Q: The target is segregation/condensation protein A from Eubacteriales: MDYFKINKYSSIEENILYISKNIIELLKGSEKEFGKIVELYEKKFFTEMSVNIETSIYLAILFLFGIGKIDIENKKIKLVVE

The starting antibody Fv, numbered sequentially along its heavy (H:) and light (L:) chains, is: VH: QVQLVQSGAEVKKPGASVKVSCKASGYTFTEFLIHWVRQAPGQGLEWMGYIRVVNGKANYHQNFKDRVTMTRDTSISTAYMELSRLRSDDTAVYYCARVLFTLFGIYYPDPWGQGTTVTVSS VL: DIVMSQSPSSLSASVGDRVTITCKSSQSDRFKRVAGRLLAWYQQKPGKSPKLLIYWVSNRYSGVPDRFSGSGSGTDFTLTISSLQPEDFATYYCQQGGLRLTFGQGTKLEIK

The predicted pose of the binder on its target:
């Protein structure tokens, strides 16, 4: 495994929180499917999408779901309104 | 030390209901999912659903949707699974499991409860 | 929705043998393809709860001997035990998906 990628994921806590913040921003206004979130993330943040980054987006969605910030229904991901 | 301790074995007749409890300790109960998985004798693991502890919302596998209810009581850190209209083929060991969220992005059920044997016989 | 197909369903082997168990996912749309990267392997002994061995396809869980290795990509995944030990006789399950815990049907590994 690439040492650069390992070192990047050794601070993944900050990456997951950063990615989570960006996902919340993308979900303002409407619920979206996972594929659409990935498309918009790439477009807005100029990220070259990779297997690792796409996986980190998925993990951030699971994290946000676990702490109650989002719901997932019928393959749609949406913000929990408070 | 993180633990899930389940209620004891149950013997039930067809048509009855069973409610299995799963008491959590050693972590903040409300921050995770509790999954329920069963295993009939000599068979594989069958996922039944999960409950999101923070808000009590559950998601069920379609095979159980009409008969299963998953709840929790956050005041005593306990999750419950109730299965109604029991049939003989509901005889199984029922497990609860926590899905572990880590800051390194590892998501897997850990720990598991010790299992609750439910026997359905006439 | 997702079906995880394990093979073989059972296997007899001797101590010291190399053992390979495979797991195949039925679908790889984008959401399910990413969930496959969270592929895990579990060991279960009679009367016990499942024990995590491998997570994220190929990472050994803490305390798991290095004779256990995982590999795979796309929809095809493999668990390998490089030199079978007496304590490795158990049933093995693959598991895919984040919120839905989709298990393979299991592979029973028996001593020859």
């Amino acid at each position: 495994m690439d040492y650069f990628k390992i070192n990047k994921y050794s601070s993944i806590e900050e990456n997951i929180l950063y990615i989570s913040k960006n996902i919340i921003e993308l979900l303002k206004g409407s619920e979206k499917e996972f594929g659409k979130i990935v498309e918009l993330y790439e477009k807005k943040f100029f990220t070259e999408m990779s297997v690792n980054i796409e996986t980190s987006i998925y993990l951030a969605i699971l994290f946000l779901f676990g702490i109650g910030k989002i719901d997932i229904e019928n393959k749609k991901i949406k913000l929990v309104v408070e | 030390q993180v633990q899930l301790v389940q209620s004891g074995a149950e013997v039930k007749k067809p048509g009855a209901s069973v409610k299995v409890s799963c008491k959590a300790s050693g972590y903040t109960f409300t921050e995770f999912l509790i999954h329920w998985v069963r295993q009939a004798p000599g068979q594989g693991l069958e996922w039944m659903g999960y409950i999101r502890v923070v808000n009590g919302k559950a998601n069920y596998h379609q095979n159980f949707k009409d008969r299963v209810t998953m709840t929790r009581d956050t005041s005593i850190s306990t999750a419950y699974m109730e299965l109604s209209r029991l049939r003989s083929d509901d005889t199984a060991v029922y497990y609860c499991a926590r899905v572990l969220f880590t800051l390194f992005g590892i998501y897997y059920p850990d720990p598991w409860g010790q299992g609750t044997t439910v026997t359905v016989s006439s | 929705d997702i079906v995880m197909s394990q093979s073989p369903s059972s296997l007899s082997a001797s101590v010291g043998d190399r053992v390979t168990i495979t797991c195949k996912s039925s679908q790889s749309d984008r959401f399910k393809r990413v969930a496959g990267r969270l592929l895990a392997w579990y060991q279960q002994k009679p009367g016990k709860s499942p024990k995590l061995l491998i997570y994220w396809v190929s990472n050994r869980y803490s305390g798991v001997p290095d004779r256990f290795s995982g590999s795979g990509s796309g929809t095809d995944f493999t668990l390998t035990i490089s030199s079978l030990q007496p304590e490795d006789f158990a049933t093995y399950y693959c598991q895919q998906g984040g919120l839905r815990l989709t298990f393979g049907q299991g592979t029973k590994l028996e001593i020859k």

A: Every structure here is modeled, and every binding outcome is a prediction, not a measurement.

Q: The first mutant changes H:asparagine 55 to tyrosine and H:tyrosine 107 to methionine. H:Asn55 grazes the target's Asp71, while H:Tyr107 rests on target Leu59 and Leu62 and hydrogen-bonds to the Leu59 backbone. What's the binding verdict?

A: Unfavorable: weaker predicted binding. The mutant has no reliable pose, so contacts cannot explain why.

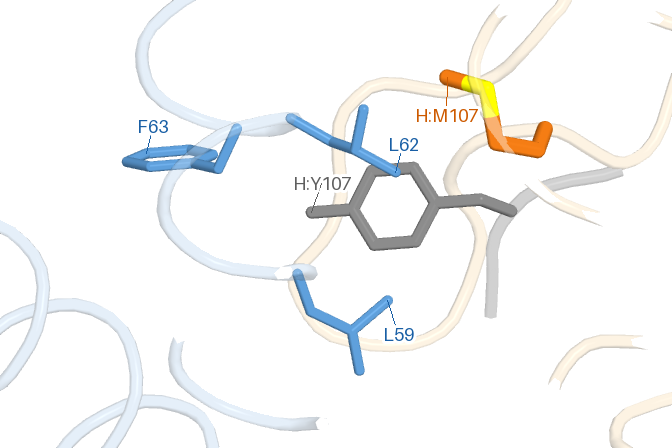
H:tyrosine 107 to methionine, overlaid on the parent's pose, with the old side chain gray, the new orange, and target Leu59, Leu62 and Phe63 blue. Each close-up shows one of several predicted models, with close polar atoms joined by dashes; the text counts only contacts that most of the models share.

Q: H:Leu103 lies against target Glu13. Should I expect H:leucine 103 to glutamate to boost binding?

A: Yes, a boost is predicted, and this becomes the parent sequence. H:Glu103 only brushes target Tyr3, Ile6 and Asn7, but L:Lys32 no longer sits near target Lys75. Reduced repulsion may help, and position 103 may suit a polar residue.

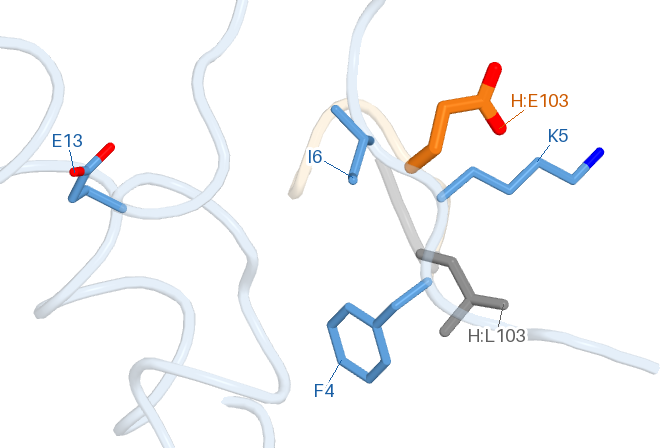
H:leucine 103 to glutamate, with target Phe4, Lys5, Ile6 and Glu13.

Q: H:Glu31 skims target Gly66, and H:Phe32 makes no lasting contact. How would you classify H:glutamate 31 to arginine with H:phenylalanine 32 to alanine?

A: Strongly affinity-enhancing in the prediction, so both edits join the parent sequence. H:Arg31 lightly touches target Phe63, Gly66 and Ile67, while H:Ala32 stays unengaged. These contacts neither explain the large gain nor single out either edit.

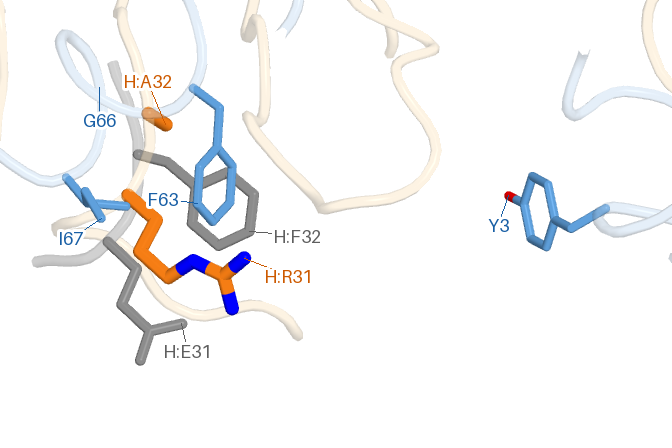
H:glutamate 31 to arginine and H:phenylalanine 32 to alanine, with target Phe63, Gly66 and Ile67.

Q: What's the verdict on H:phenylalanine 104 to arginine? The ring just reaches target Asn7 and Ile16.

A: Indifferent: no real predicted change, so the parent sequence stays. Arginine grazes only Ile16, suggesting a peripheral position.

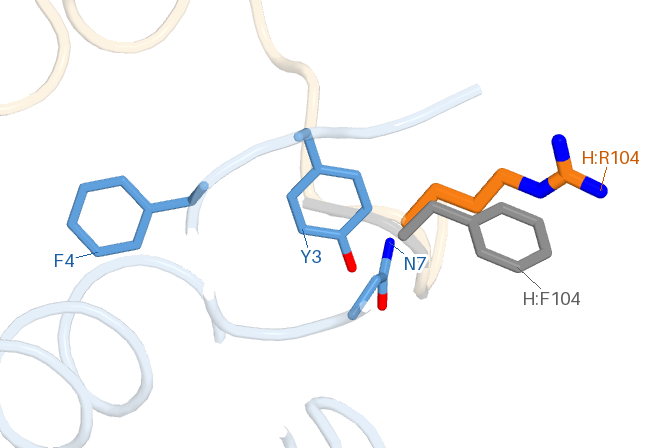
H:phenylalanine 104 to arginine, with target Tyr3, Phe4 and Asn7.

Q: L:Leu38 contacts target Tyr58 and Leu59, and framework residue L:Tyr55 contacts target Ile6. Should L:leucine 38 to glutamate with L:tyrosine 55 to leucine boost binding?

A: No, expect no change, and neither is kept. L:Glu38 rests against target Tyr58, which now hydrogen-bonds to it and to the L:Gly98 backbone. L:Leu55 meets target Tyr3. New hydrogen bonds may offset lost hydrophobic contact.

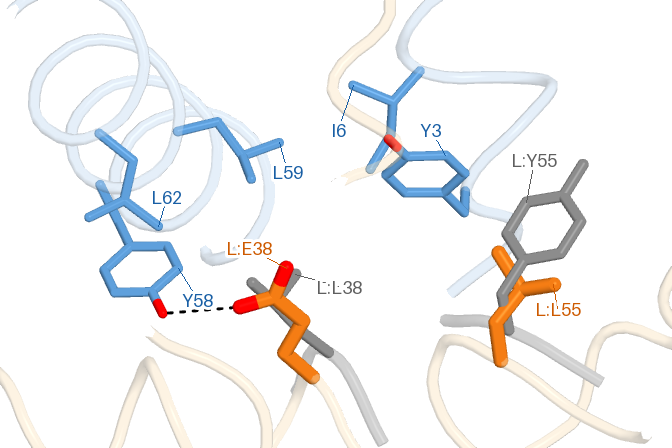
L:leucine 38 to glutamate and L:tyrosine 55 to leucine, with target Tyr3, Ile6, Tyr58 and Leu59.

Q: In CDR-L1, L:Arg30 and L:Arg37 both form salt bridges with target Glu54. The former also contacts Phe34 and Val38; the latter contacts Val51 and hydrogen-bonds to Thr55. How do you classify L:arginine 30 to valine with L:arginine 37 to tyrosine?

A: Affinity-reducing, as modeled. L:Val30 retains target Phe34, and L:Tyr37 meets target Tyr3. Losing both salt bridges probably costs more than a new one from L:Arg33 to Glu54 recovers.

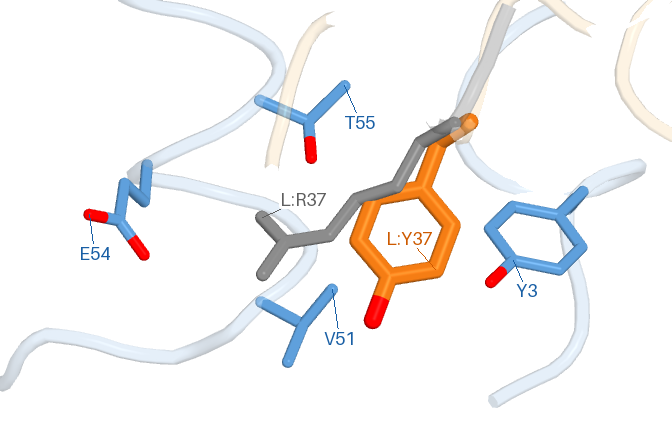
L:arginine 37 to tyrosine, with target Tyr3, Val51, Glu54 and Thr55.

Q: What's the verdict on changing that same L:arginine 37 to asparagine, plus L:tyrosine 55 to leucine, beside target Ile6?

A: Indifferent: predicted binding holds, and neither is kept. L:Asn37 skims target Val51 and Thr55, L:Leu55 disengages, and L:Val34 gains contact with target Thr55. This salt bridge seems dispensable, perhaps because L:Arg30 remains.

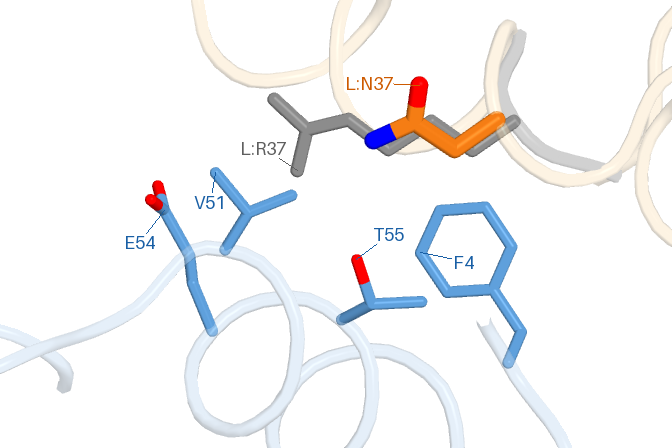
L:arginine 37 to asparagine, with target Val51, Glu54 and Thr55.

Q: In CDR-H2, H:Arg52 lies on target Phe65, hydrogen-bonds to the Phe65 and Ile70 backbones, and pairs with Asp71. H:Thr102 brushes target Ile16 and Phe63. Should H:arginine 52 to serine with H:threonine 102 to tyrosine boost binding?

A: No, expect a steep decline. H:Ser52 loses contact, H:Tyr102 only grazes target Phe63, and H:Phe101 leaves that residue. Serine is probably too short to reach, though either edit could be responsible.

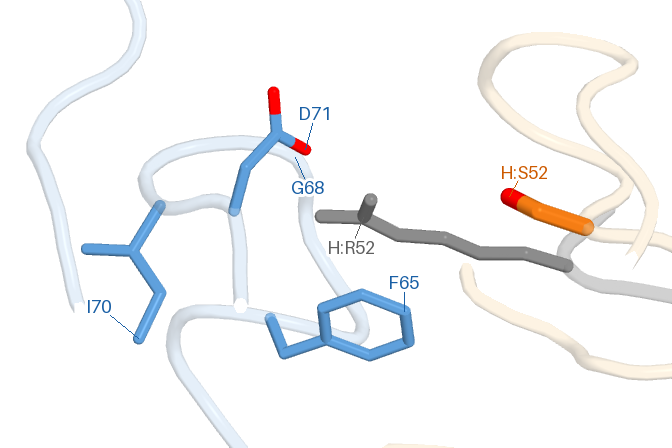
H:arginine 52 to serine, with target Phe65, Ile70 and Asp71.

Q: H:Tyr107 now covers target Leu59, Leu62 and Phe63, and L:Phe31 contacts target Phe34 and Tyr58. Classify H:tyrosine 107 to proline with L:phenylalanine 31 to tyrosine.

A: Predicted to be affinity-reducing. L:Tyr31 keeps both contacts and H:Pro107 keeps the leucines, but neither it nor H:Phe101 holds target Phe63. Thinner coverage of this hydrophobic helix may be the cause.

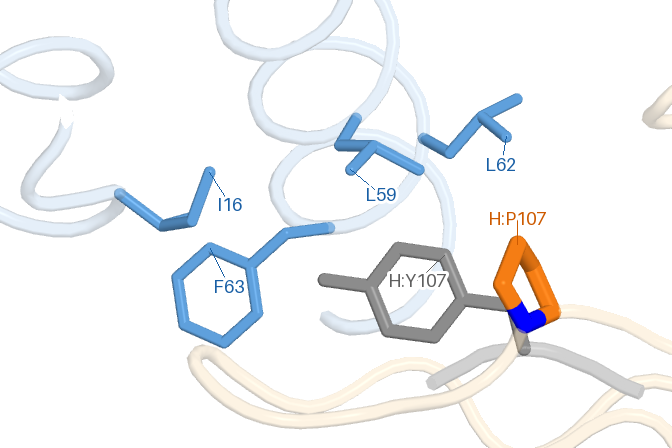
H:tyrosine 107 to proline, with target Leu59, Leu62 and Phe63.

Q: In CDR-H3, H:Phe101 sits against target Leu62, Phe63 and Gly66. What's the verdict on H:phenylalanine 101 to valine?

A: Indifferent: no real computed change, so phenylalanine stays. Valine loses Leu62 but retains Phe63 and Gly66, so a smaller hydrophobic residue apparently suffices.

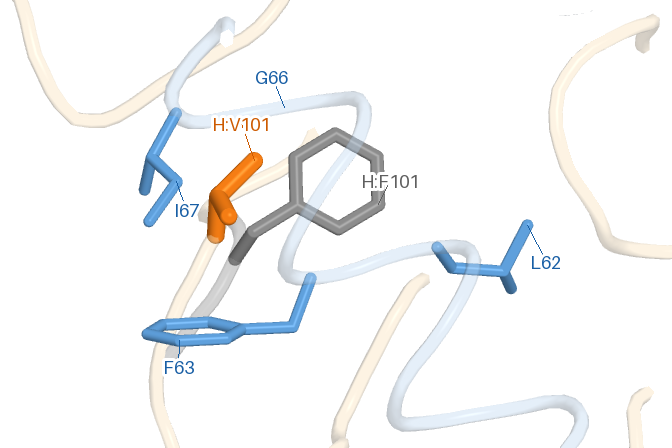
H:phenylalanine 101 to valine, with target Leu62, Phe63 and Gly66.

Q: Should I expect a boost from H:threonine 102 to alanine with H:tyrosine 107 to leucine? The threonine skims target Ile16 and Phe63, and the tyrosine spans Leu59, Leu62 and Phe63.

A: No, expect a large decline. The pose shifts, H:Ala102 grazes target Met1, and H:Leu107 retains only the two leucines. Either original residue may help seat CDR-H3.

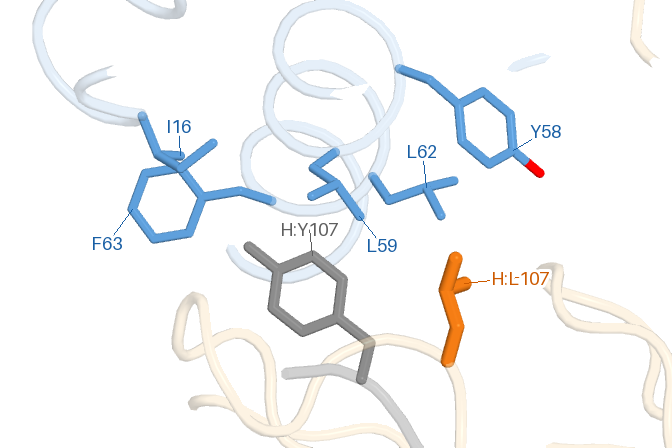
H:tyrosine 107 to leucine, with target Leu59, Leu62 and Phe63.

Q: Neither H:Ala58 nor L:Lys32 consistently touches the target. How would you classify H:alanine 58 to threonine with L:lysine 32 to glutamate?

A: Affinity-enhancing, by prediction, and both enter the parent sequence. H:Thr58 stays unengaged, while L:Glu32 forms a salt bridge with target Lys75. H:Arg31, L:Val34 and L:Gly98 gain contacts with target Ile67, Thr55 and Tyr58, respectively. Charge pairing is a plausible reason, although the edits are not separated.

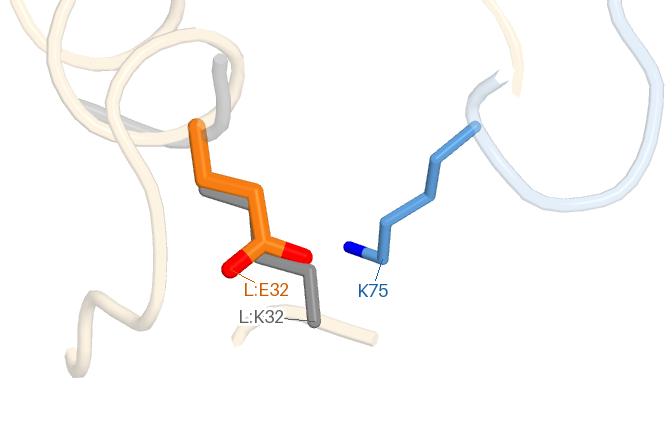
L:lysine 32 to glutamate, with target Lys75.

Q: H:Phe104 brushes target Asn7 and Ile16, and L:Trp56 leans on target Phe4. What's the verdict on H:phenylalanine 104 to asparagine with L:tryptophan 56 to glycine?

A: Indifferent: modeled binding is similar, and the parent sequence stands. H:Asn104 grazes target Ile16, L:Gly56 disengages, and L:Gly98 loses its hydrogen bond. Neither aromatic side chain appears essential.

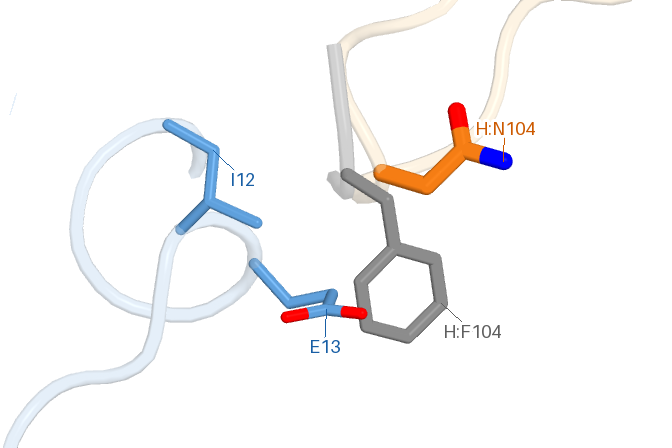
H:phenylalanine 104 to asparagine, with target Ile12 and Glu13.

Q: H:Arg52 holds target Phe65 and Asp71, and L:Trp56 still meets target Phe4. Should H:arginine 52 to leucine with L:tryptophan 56 to methionine boost binding?

A: No, expect no change, and neither is kept. H:Leu52 nestles against target Phe65 and Gly66, while L:Met56 skims target Thr55 and Leu59. Other contacts rearrange, with both gains and losses. Hydrophobic packing may compensate for arginine's lost polar bonds.

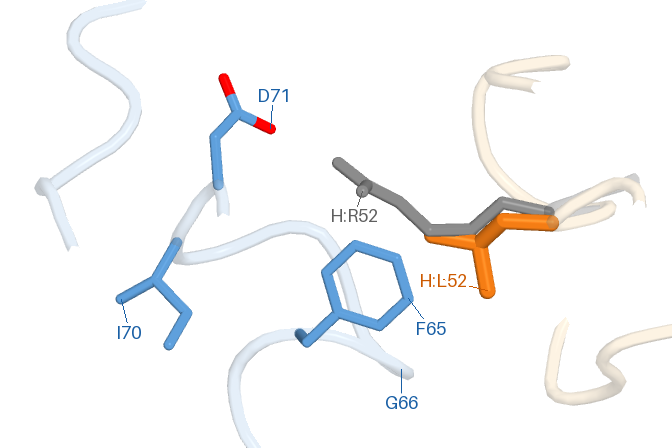
H:arginine 52 to leucine, with target Phe65, Gly66 and Asp71.

Q: H:Glu103 now rests on target Leu17. Classify H:glutamate 103 to isoleucine.

A: Affinity-reducing, as computed. Isoleucine contacts more, reaching target Ile16, Leu17 and Phe63. However, H:Phe101 loses target Phe63, and H:Arg31 and H:Val54 lose target Ile67. The added packing may come at the expense of other contacts.

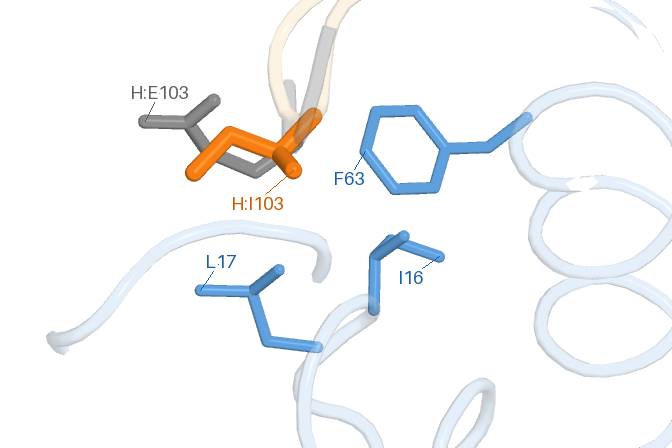
H:glutamate 103 to isoleucine, with target Ile16, Leu17 and Phe63.

Q: What's the verdict on H:arginine 52 to tryptophan, given arginine's contacts with target Phe65 and Asp71?

A: Unfavorable: much weaker predicted binding. Tryptophan keeps the Phe65 packing and backbone hydrogen bond and adds Gly68, but loses Asp71. H:Val54, L:Val34 and L:Gly98 also lose contacts. Since the leucine mutant manages without the salt bridge, bulk is the likelier problem.

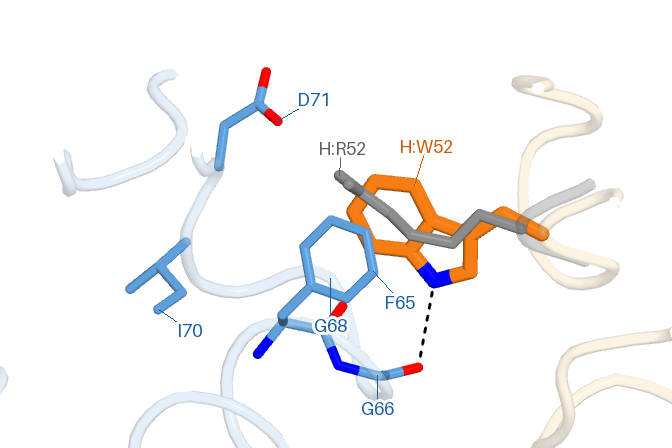
H:arginine 52 to tryptophan, with target Phe65, Gly68 and Asp71.

Q: H:Glu103 contacts target Leu17, and L:Asn59 lightly touches target Asp2 and Lys5. Should H:glutamate 103 to methionine with L:asparagine 59 to leucine boost binding?

A: No, expect a decline. H:Met103 lies against target Ile16 and Leu17, while L:Leu59 disengages. The target's Ile67 loses H:Arg31 and H:Val54, as with isoleucine, suggesting a similar trade-off, though the light-chain edit may contribute.

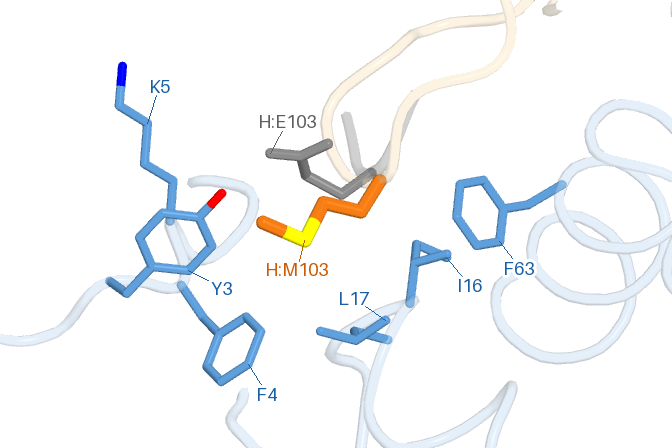
H:glutamate 103 to methionine, with target Ile16, Leu17 and Phe63.

Q: Which design ranks best overall?

A: The one carrying H:Arg31, H:Ala32, H:Thr58, H:Glu103 and L:Glu32. It has a confidently modeled interface and far better predicted binding than the start: VH: QVQLVQSGAEVKKPGASVKVSCKASGYTFTRALIHWVRQAPGQGLEWMGYIRVVNGKTNYHQNFKDRVTMTRDTSISTAYMELSRLRSDDTAVYYCARVLFTEFGIYYPDPWGQGTTVTVSS VL: DIVMSQSPSSLSASVGDRVTITCKSSQSDRFERVAGRLLAWYQQKPGKSPKLLIYWVSNRYSGVPDRFSGSGSGTDFTLTISSLQPEDFATYYCQQGGLRLTFGQGTKLEIK

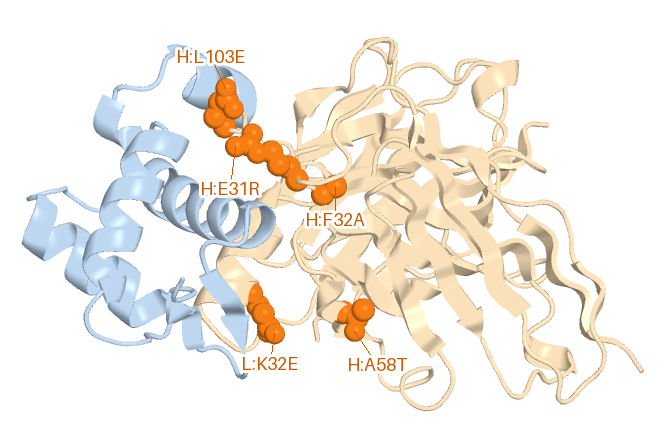
The whole final complex, target pale blue and binder pale orange, with side chains that differ from the start as orange spheres.

Q: What does this target want from a binder?

A: The predictions favor hydrophobic coverage of its helices, flanked by complementary charges. H:Phe101, H:Tyr107, H:Tyr50 and L:Leu99 cover target Leu59, Leu62, Phe63 and Phe65, while L:Phe31 and L:Val34 cover target Phe34 and Tyr58. Valine also serves at H:101.

For charge, they favor L:Arg30 and the more replaceable L:Arg37 near target Glu54, L:Asp29 and L:Glu32 near target Lys75, and H:Arg52 and H:Lys57 near target Asp71, although leucine appears tolerated at H:52. They also favor H:Arg31 with H:Ala32, and glutamate over hydrophobic residues at H:103. H:104 and L:56 look permissive.

They disfavor tryptophan at H:52 and removing both arginines beside target Glu54. Serine at H:52 and replacements of H:Thr102 or H:Tyr107 also look risky, though that evidence comes only from paired edits.